# Mutating a minibinder against a DUF4351 protein

The starting design was a helical minibinder of 68 residues, set against a DUF4351 domain-containing protein from Oscillatoriophycideae.

Target sequence, possibly one domain of the protein: MFALGDLRETRVYQEGRQAEGTELVLRLLHRRLGAIAPQQQQQILALPLAQLEELAEALLDWHSPAELTRWLAEHPTVANSV

Starting binder: SLEEDLEDFDIAAQLIGLIAALSPPRRQIQIIRRIFEKVARKVEDPEITERLRRIAEAYIRRLERLLQ

Modelled complex:
Amino acid sequence: MFALGDLRETRVYQEGRQAEGTELVLRLLHRRLGAIAPQQQQQILALPLAQLEELAEALLDWHSPAELTRWLAEHPTVANSV
Amino acid sequence: SLEEDLEDFDIAAQLIGLIAALSPPRRQIQIIRRIFEKVARKVEDPEITERLRRIAEAYIRRLERLLQ
């Protein structure tokens, strides 16, 4: 039997939270910048948690898609190497 | 303008909620503070800034309890 706090600390629960977080970041990027290229969406989906957090903070300062393109080039992911 | 302030507030509030939901990393509190500070510099309406501050502080208090 799991207590609610224990469930929230499980690996499966935390991975689900990150997936929901990535979807929110993509929606906010779309709202702020407009359409996002499919390869950029794939890079964002592949970001580790720490980089997702940095992206979430950085998007507050952006006004154009070029800034996202530059940021992604500076933060290569495992998907880029595959 | 008020419209720009409300947009920045809404985006920031959603990001703060996201960061808090990714607990329990200790750096989340620092990230939430930085998000608030960025928006506080851009937003002209002090009532909107105060509303965001209250939201950020509520999440920070929750995260601080989780670290104890």

All structures and effects described here came from computational prediction rather than measurement, and real binding may differ.

The binder's first two helices lay against the target's helices. Binder Ile11, Gln14, Leu15, Leu18 and Ile35 covered a nonpolar patch around target Leu24, Leu28, Ala56, Leu59 and Leu60. Binder Glu7, Asp8 and Asp10 formed salt bridges with target Arg31 and Arg32, while binder Arg27, Arg34 and Lys38 paired with target Glu53, Glu57 and Asp61.

Each round mutated the best binder so far, called the reference, which was replaced only when a variant improved on it.

## Round 1: glutamate 7 to lysine, aspartate 10 to tryptophan

Predicted affinity fell far below that of the starting design. Both acids had formed salt bridges with target Arg31, and the variant could not be placed reliably. Facing an arginine with a positive charge and a bulky ring probably removed a useful attraction.

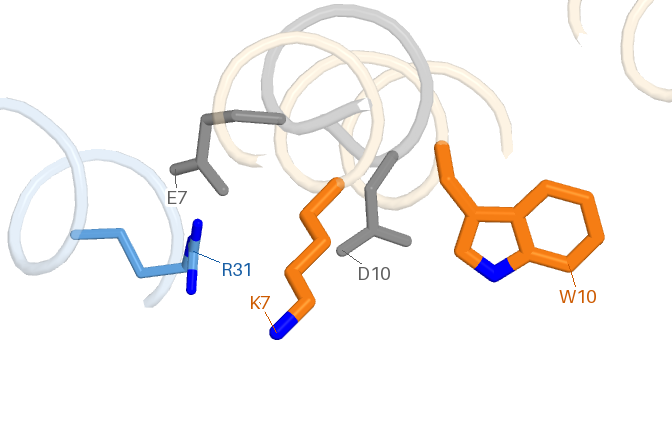
Glutamate 7 to lysine and aspartate 10 to tryptophan near target Arg31, with old side chains gray, new ones orange and target residues blue. Each close-up shows one of several predicted models, with close polar atoms joined by dashes; the text counts only contacts that most of the models share.

## Round 2: glutamate 7 to glutamine, aspartate 8 to proline

Put simply, this binder was predicted to stick far less tightly. The original acids had paired with target Arg31 and Arg32, whereas the variant's position was uncertain. Neither replacement carried a charge, and proline may also have distorted the first helix.

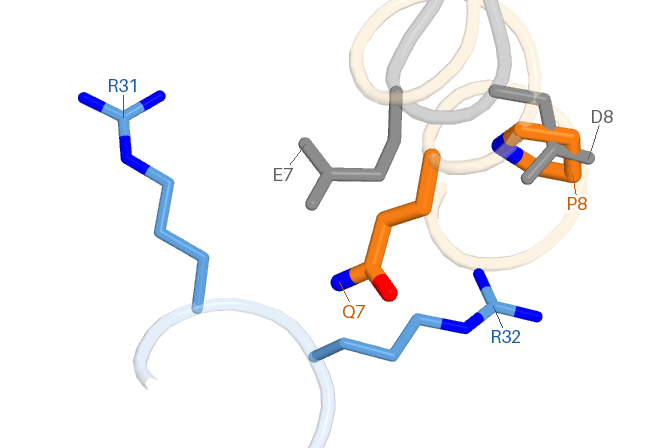
Glutamate 7 to glutamine and aspartate 8 to proline near target Arg31 and Arg32.

## Round 3: glutamine 14 to tyrosine, leucine 22 to histidine

With these mutations, the modelled complex was much weaker. Binder Gln14 had rested on target Leu24 and Leu28, and binder Leu22 on target Arg17, Leu49 and Glu53. No dependable arrangement emerged, perhaps because rigid rings fitted one or both sites poorly.

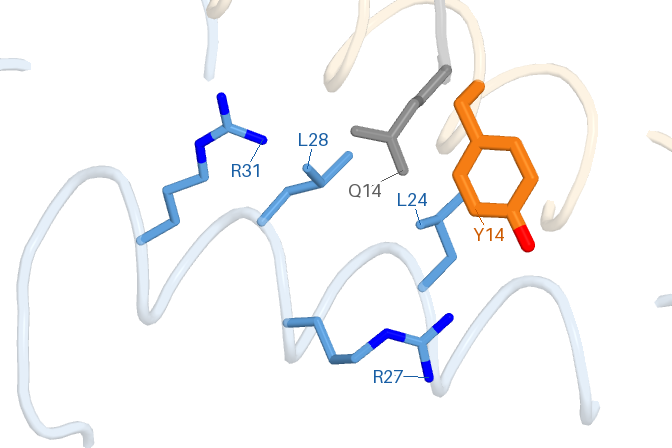
Glutamine 14 to tyrosine, laid onto the earlier pose, near target Leu24, Arg27, Leu28 and Arg31.

## Round 4: aspartate 8 to glutamate, alanine 21 to lysine

The prediction placed this pair above the reference, and both mutations were carried forward. Binder Glu8 kept the salt bridge to target Arg32, possibly at a more comfortable reach. Binder Ala21 had grazed target Arg17, and lysine now put a like charge beside it. Binder Lys38 also lost a hydrogen bond to the backbone of target Glu57, so the contacts did not readily explain the gain.

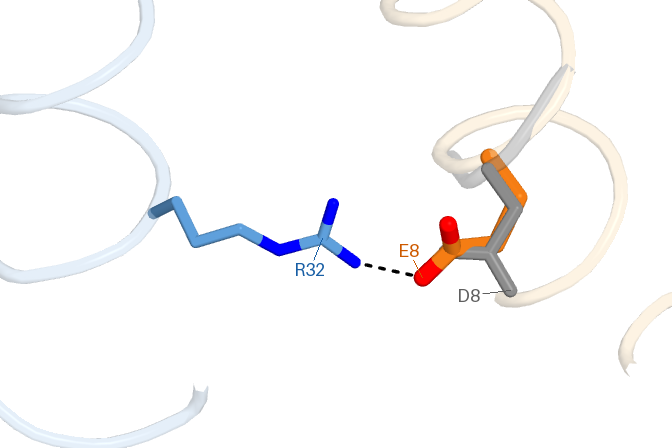
Aspartate 8 to glutamate beside target Arg32.

## Round 5: leucine 18 to histidine, leucine 22 to methionine, valine 39 to proline

Computed affinity dropped sharply. Binder Leu18 had covered target Gly21 and Leu24, binder Leu22 had met target Arg17, Leu49 and Glu53, and binder Val39 had brushed target Leu60. The variant had no trustworthy placement. A polar ring on a nonpolar surface and a proline within the second helix were both plausible causes.

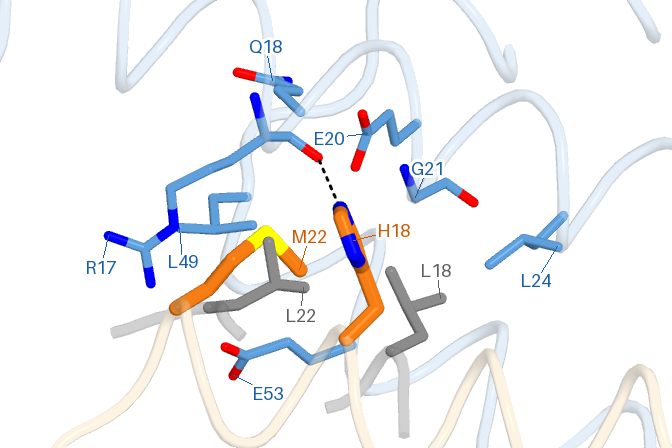
Leucine 18 to histidine and leucine 22 to methionine near target Arg17, Gly21, Leu24, Leu49 and Glu53.

## Round 6: glutamate 7 to aspartate, arginine 27 to valine, isoleucine 31 to leucine

In short, these changes were expected to loosen binding. Binder Asp7 bridged to target Arg32 as well as Arg31, and binder Leu31 touched target Glu57 as well as Glu53. Valine gave up the light contact of binder Arg27 with target Ala50 and Glu53. Losing a positive charge near that acidic surface may have outweighed the added contacts.

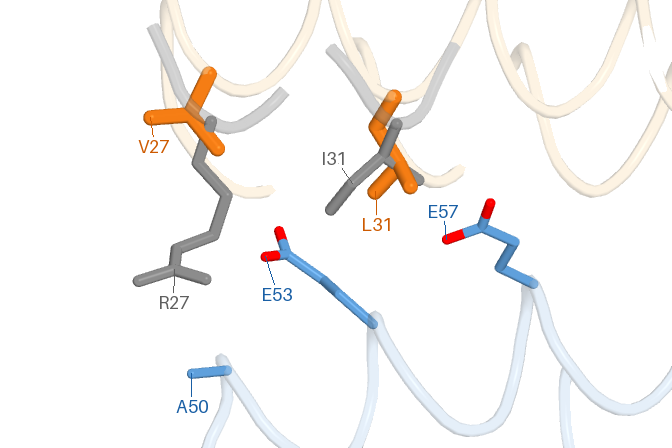
Isoleucine 31 to leucine and arginine 27 to valine near target Ala50, Glu53 and Glu57.

## Round 7: lysine 21 to alanine, lysine 38 to arginine, lysine 42 to glutamine

When these were introduced, the predicted complex was far weaker and its geometry uncertain. They removed like charges near target Arg17 and Arg32. However, binder Lys38 had formed a salt bridge with target Asp61, and binder Lys42 a hydrogen bond to the backbone of target Leu60. Disturbing those links may have cost more than reduced repulsion returned.

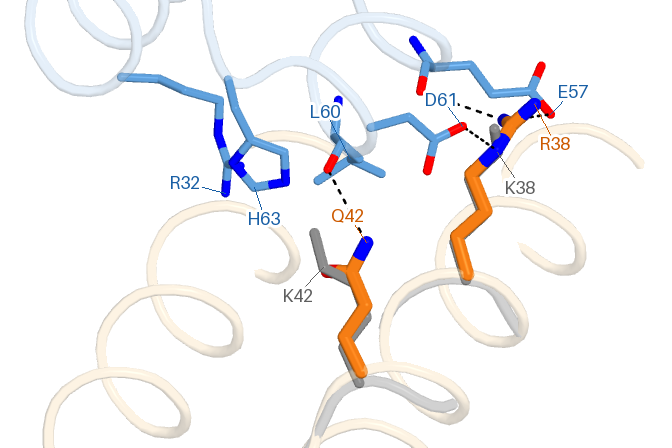
Lysine 38 to arginine and lysine 42 to glutamine near target Arg32, Glu57, Leu60 and Asp61.

## Round 8: leucine 15 to methionine, lysine 42 to isoleucine

The calculation put this pair far below the reference, with no reliable docking. Binder Leu15 had nestled among target Leu28, Ala56, Leu59 and Leu60, which flexible methionine may have matched less well. Isoleucine's side chain also could not replace the lysine's hydrogen bond to the target backbone.

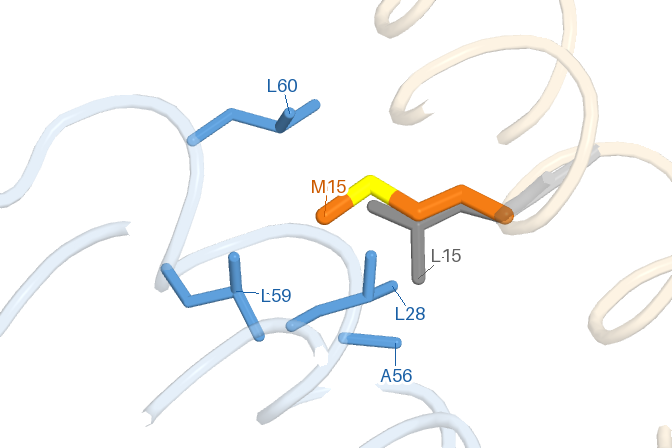
Leucine 15 to methionine among target Leu28, Ala56, Leu59 and Leu60.

## Round 9: alanine 12 to glycine, tyrosine 59 to lysine

Predicted affinity improved, and this variant became the reference. Binder Ala12 had only skimmed target Leu60, and glycine made no lasting contact. Binder position 59, in the third helix, had none before or after. Elsewhere, binder Arg27 gained a salt bridge to target Glu54, and binder Gln28 a hydrogen bond to target Glu53, suggesting an indirect effect on how the helices settled.

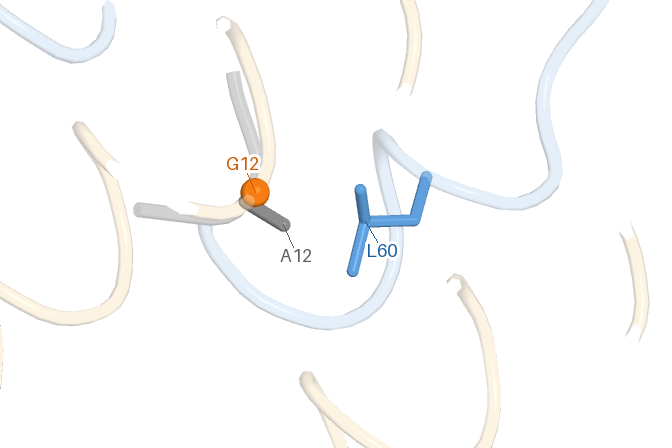
Alanine 12 to glycine beside target Leu60.

## Round 10: leucine 15 to tyrosine, lysine 21 to arginine, proline 24 to glutamate

Simply put, this binder was modelled to hold far less tightly. Binder Arg21 traded a backbone hydrogen bond with target Arg17 for contact with target Glu20, close to the like charge of target Arg27. Binder Glu24 gained a salt bridge to target Arg17. However, binder Tyr15 lost target Leu59, and binder Ile11, Gln14 and Leu18 each lost packing, as though the large ring had pushed the helix aside.

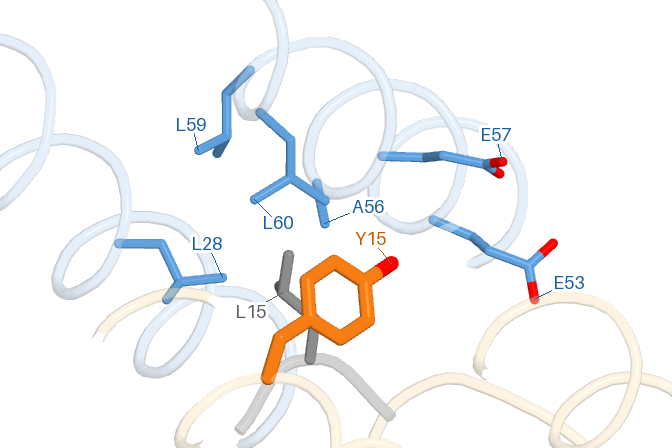
Leucine 15 to tyrosine near target Leu28, Ala56, Leu59 and Leu60.

## Round 11: isoleucine 11 to tyrosine, leucine 15 to valine

With this pair in place, the computed complex was much weaker. Binder Ile11 had touched target Leu28; tyrosine added a hydrogen bond to that residue's backbone and reached target Arg31, Arg32, Leu59 and Leu60. The shorter binder Val15 lost target Leu28 and Leu59. Broader contact nearby apparently could not compensate for an underfilled central site.

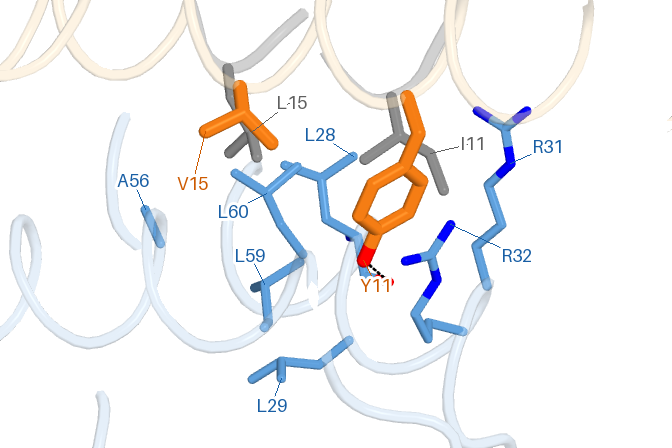
Isoleucine 11 to tyrosine and leucine 15 to valine near target Leu28, Arg31, Arg32, Ala56, Leu59 and Leu60.

## Round 12: aspartate 10 to lysine, leucine 15 to tryptophan

Modelling ranked this variant far beneath the reference and left its position unresolved. Lysine reversed the charge that had paired with target Arg31, and tryptophan was probably too large for the leucine's place between target Leu28 and Leu60.

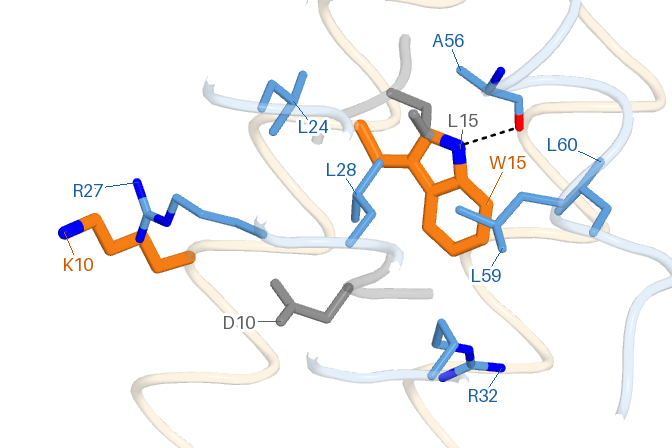
Leucine 15 to tryptophan and aspartate 10 to lysine near target Leu24, Arg27, Leu28, Arg32 and Leu60.

## Round 13: proline 24 to glycine, glutamine 30 to glutamate

Expected affinity diminished greatly. Neither position held a steady target contact before or after, so direct contacts offered little explanation. Binder Arg27 lost its bridge to target Glu54, while binder Lys21 gained packing against target Arg17. A floppier loop, or extra negative charge on the helix facing the target's acids, may have been responsible.

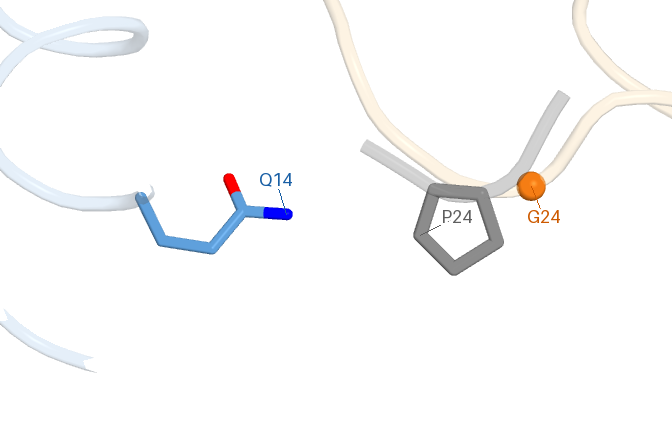
Proline 24 to glycine, shown with target Gln14.

## Round 14: serine 23 to leucine, lysine 38 to arginine

In plain terms, the predicted grip was far looser, and no convincing complex emerged. Leucine lacked the hydroxyl of binder Ser23, which had hydrogen-bonded to target Gln14. Arginine kept the charge of binder Lys38, but its broader tip may have fitted poorly among target Glu57, Leu60 and Asp61.

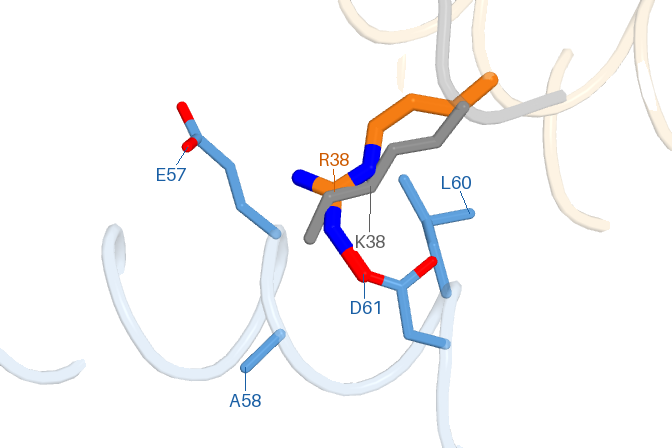
Lysine 38 to arginine near target Glu57, Ala58, Leu60 and Asp61.

## Round 15: leucine 15 to lysine, glutamine 28 to glycine

Once these mutations were made, the modelled complex was far weaker and lacked a reliable pose. Binder Leu15 had sat among target leucines, where burying a charge would probably be costly. Glycine also removed the side chain that had hydrogen-bonded to target Glu53.

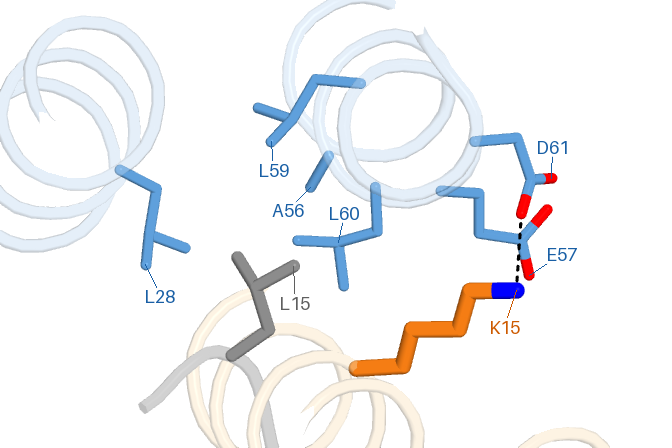
Leucine 15 to lysine near target Leu28, Ala56, Leu59 and Leu60.

## Round 16: lysine 21 to arginine, serine 23 to glycine

The prediction set this pair above the reference, and both were kept. Binder position 21 lost its backbone hydrogen bond to target Arg17 and remained near that like charge. Binder position 23 gave up its hydrogen bond to target Gln14 and just brushed target Leu49. The bridge from binder Arg27 to target Glu54 also disappeared. These losses did not explain the gain, though glycine may have eased the turn between helices.

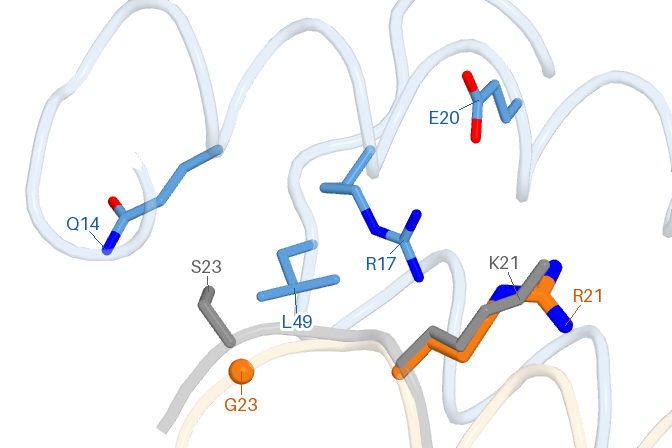
Lysine 21 to arginine and serine 23 to glycine near target Gln14, Arg17, Glu20 and Leu49.

## Round 17: leucine 15 to methionine, arginine 34 to isoleucine

Computed affinity declined steeply. Binder Met15 retained target Leu28, Ala56 and Leu59 but lost Leu60. Binder Ile34 still touched target Glu57, without the arginine's salt bridge. Poorer nonpolar fit and lost charge pairing could each have contributed.

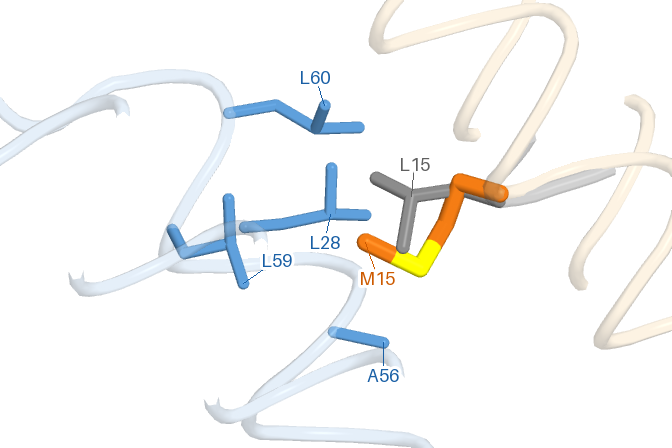
Leucine 15 to methionine beside target Leu28, Ala56, Leu59 and Leu60.

## Round 18: glutamate 4 to proline, leucine 6 to glutamate, glutamine 28 to glycine

Put simply, this binder was predicted to stick more tightly, and it became the reference. Binder positions 4 and 6 made no persistent target contact in either form. The hydrogen bond from binder Gln28 to target Glu53 vanished, but the backbone of binder Gly23 gained one to the same residue. The loop may have settled more favorably, although no single mutation could be credited.

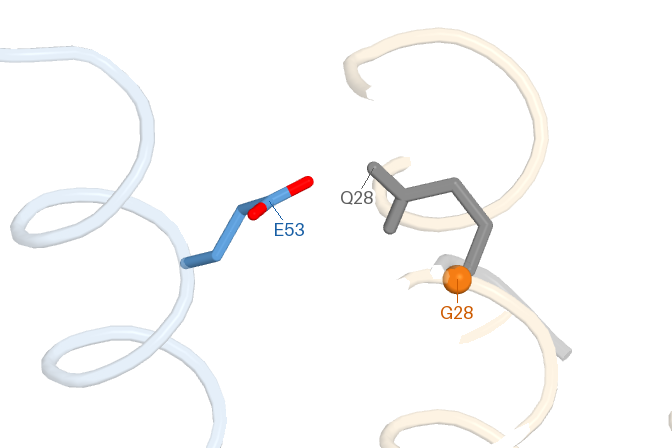
Glutamine 28 to glycine beside target Glu53.

## The final design

The round 18 variant was the best overall, with a confidently modelled interface and predicted binding far better than at the start. It differed from the starting binder by carrying Pro4, Glu6, Glu8, Gly12, Arg21, Gly23, Gly28 and Lys59.

Final binder: SLEPDEEEFDIGAQLIGLIARLGPPRRGIQIIRRIFEKVARKVEDPEITERLRRIAEAKIRRLERLLQ

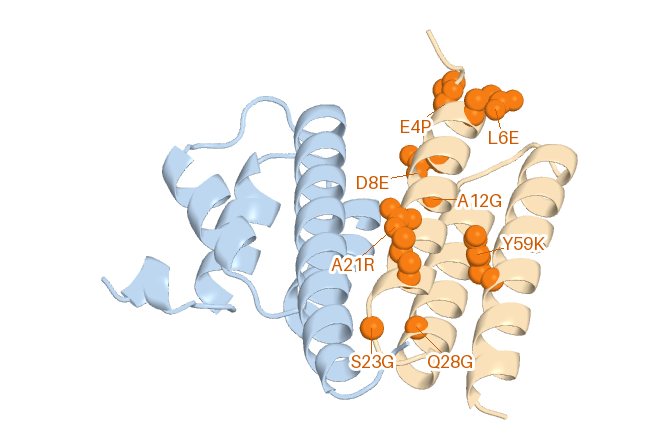
The final complex, with the target pale blue, the binder pale orange and side chains that differ from the start as orange spheres.

## What this target wants from a binder

The predictions favored a closely fitted nonpolar center, with binder Leu15 against target Leu28, Ala56, Leu59 and Leu60, supported by binder Ile11, Gln14, Leu18, Leu22 and Ile35. Every variant that made position 15 smaller, aromatic, more flexible or charged fared far worse, although each carried other mutations too.

Around that center, they favored complementary charges: acids at binder positions 7, 8 and 10 for target Arg31 and Arg32, and binder Arg27, Arg34 and Lys38 for target Glu53, Glu57 and Asp61. Variants that neutralized or reversed these charges were disfavored. So were those that put arginine at binder position 38, placed proline at 8 or 39, or replaced binder Pro24 or Lys42.

The predicted gains came from combinations that preserved this framework and adjusted its edges, including a longer acid at binder position 8 and glycines at 12, 23 and 28.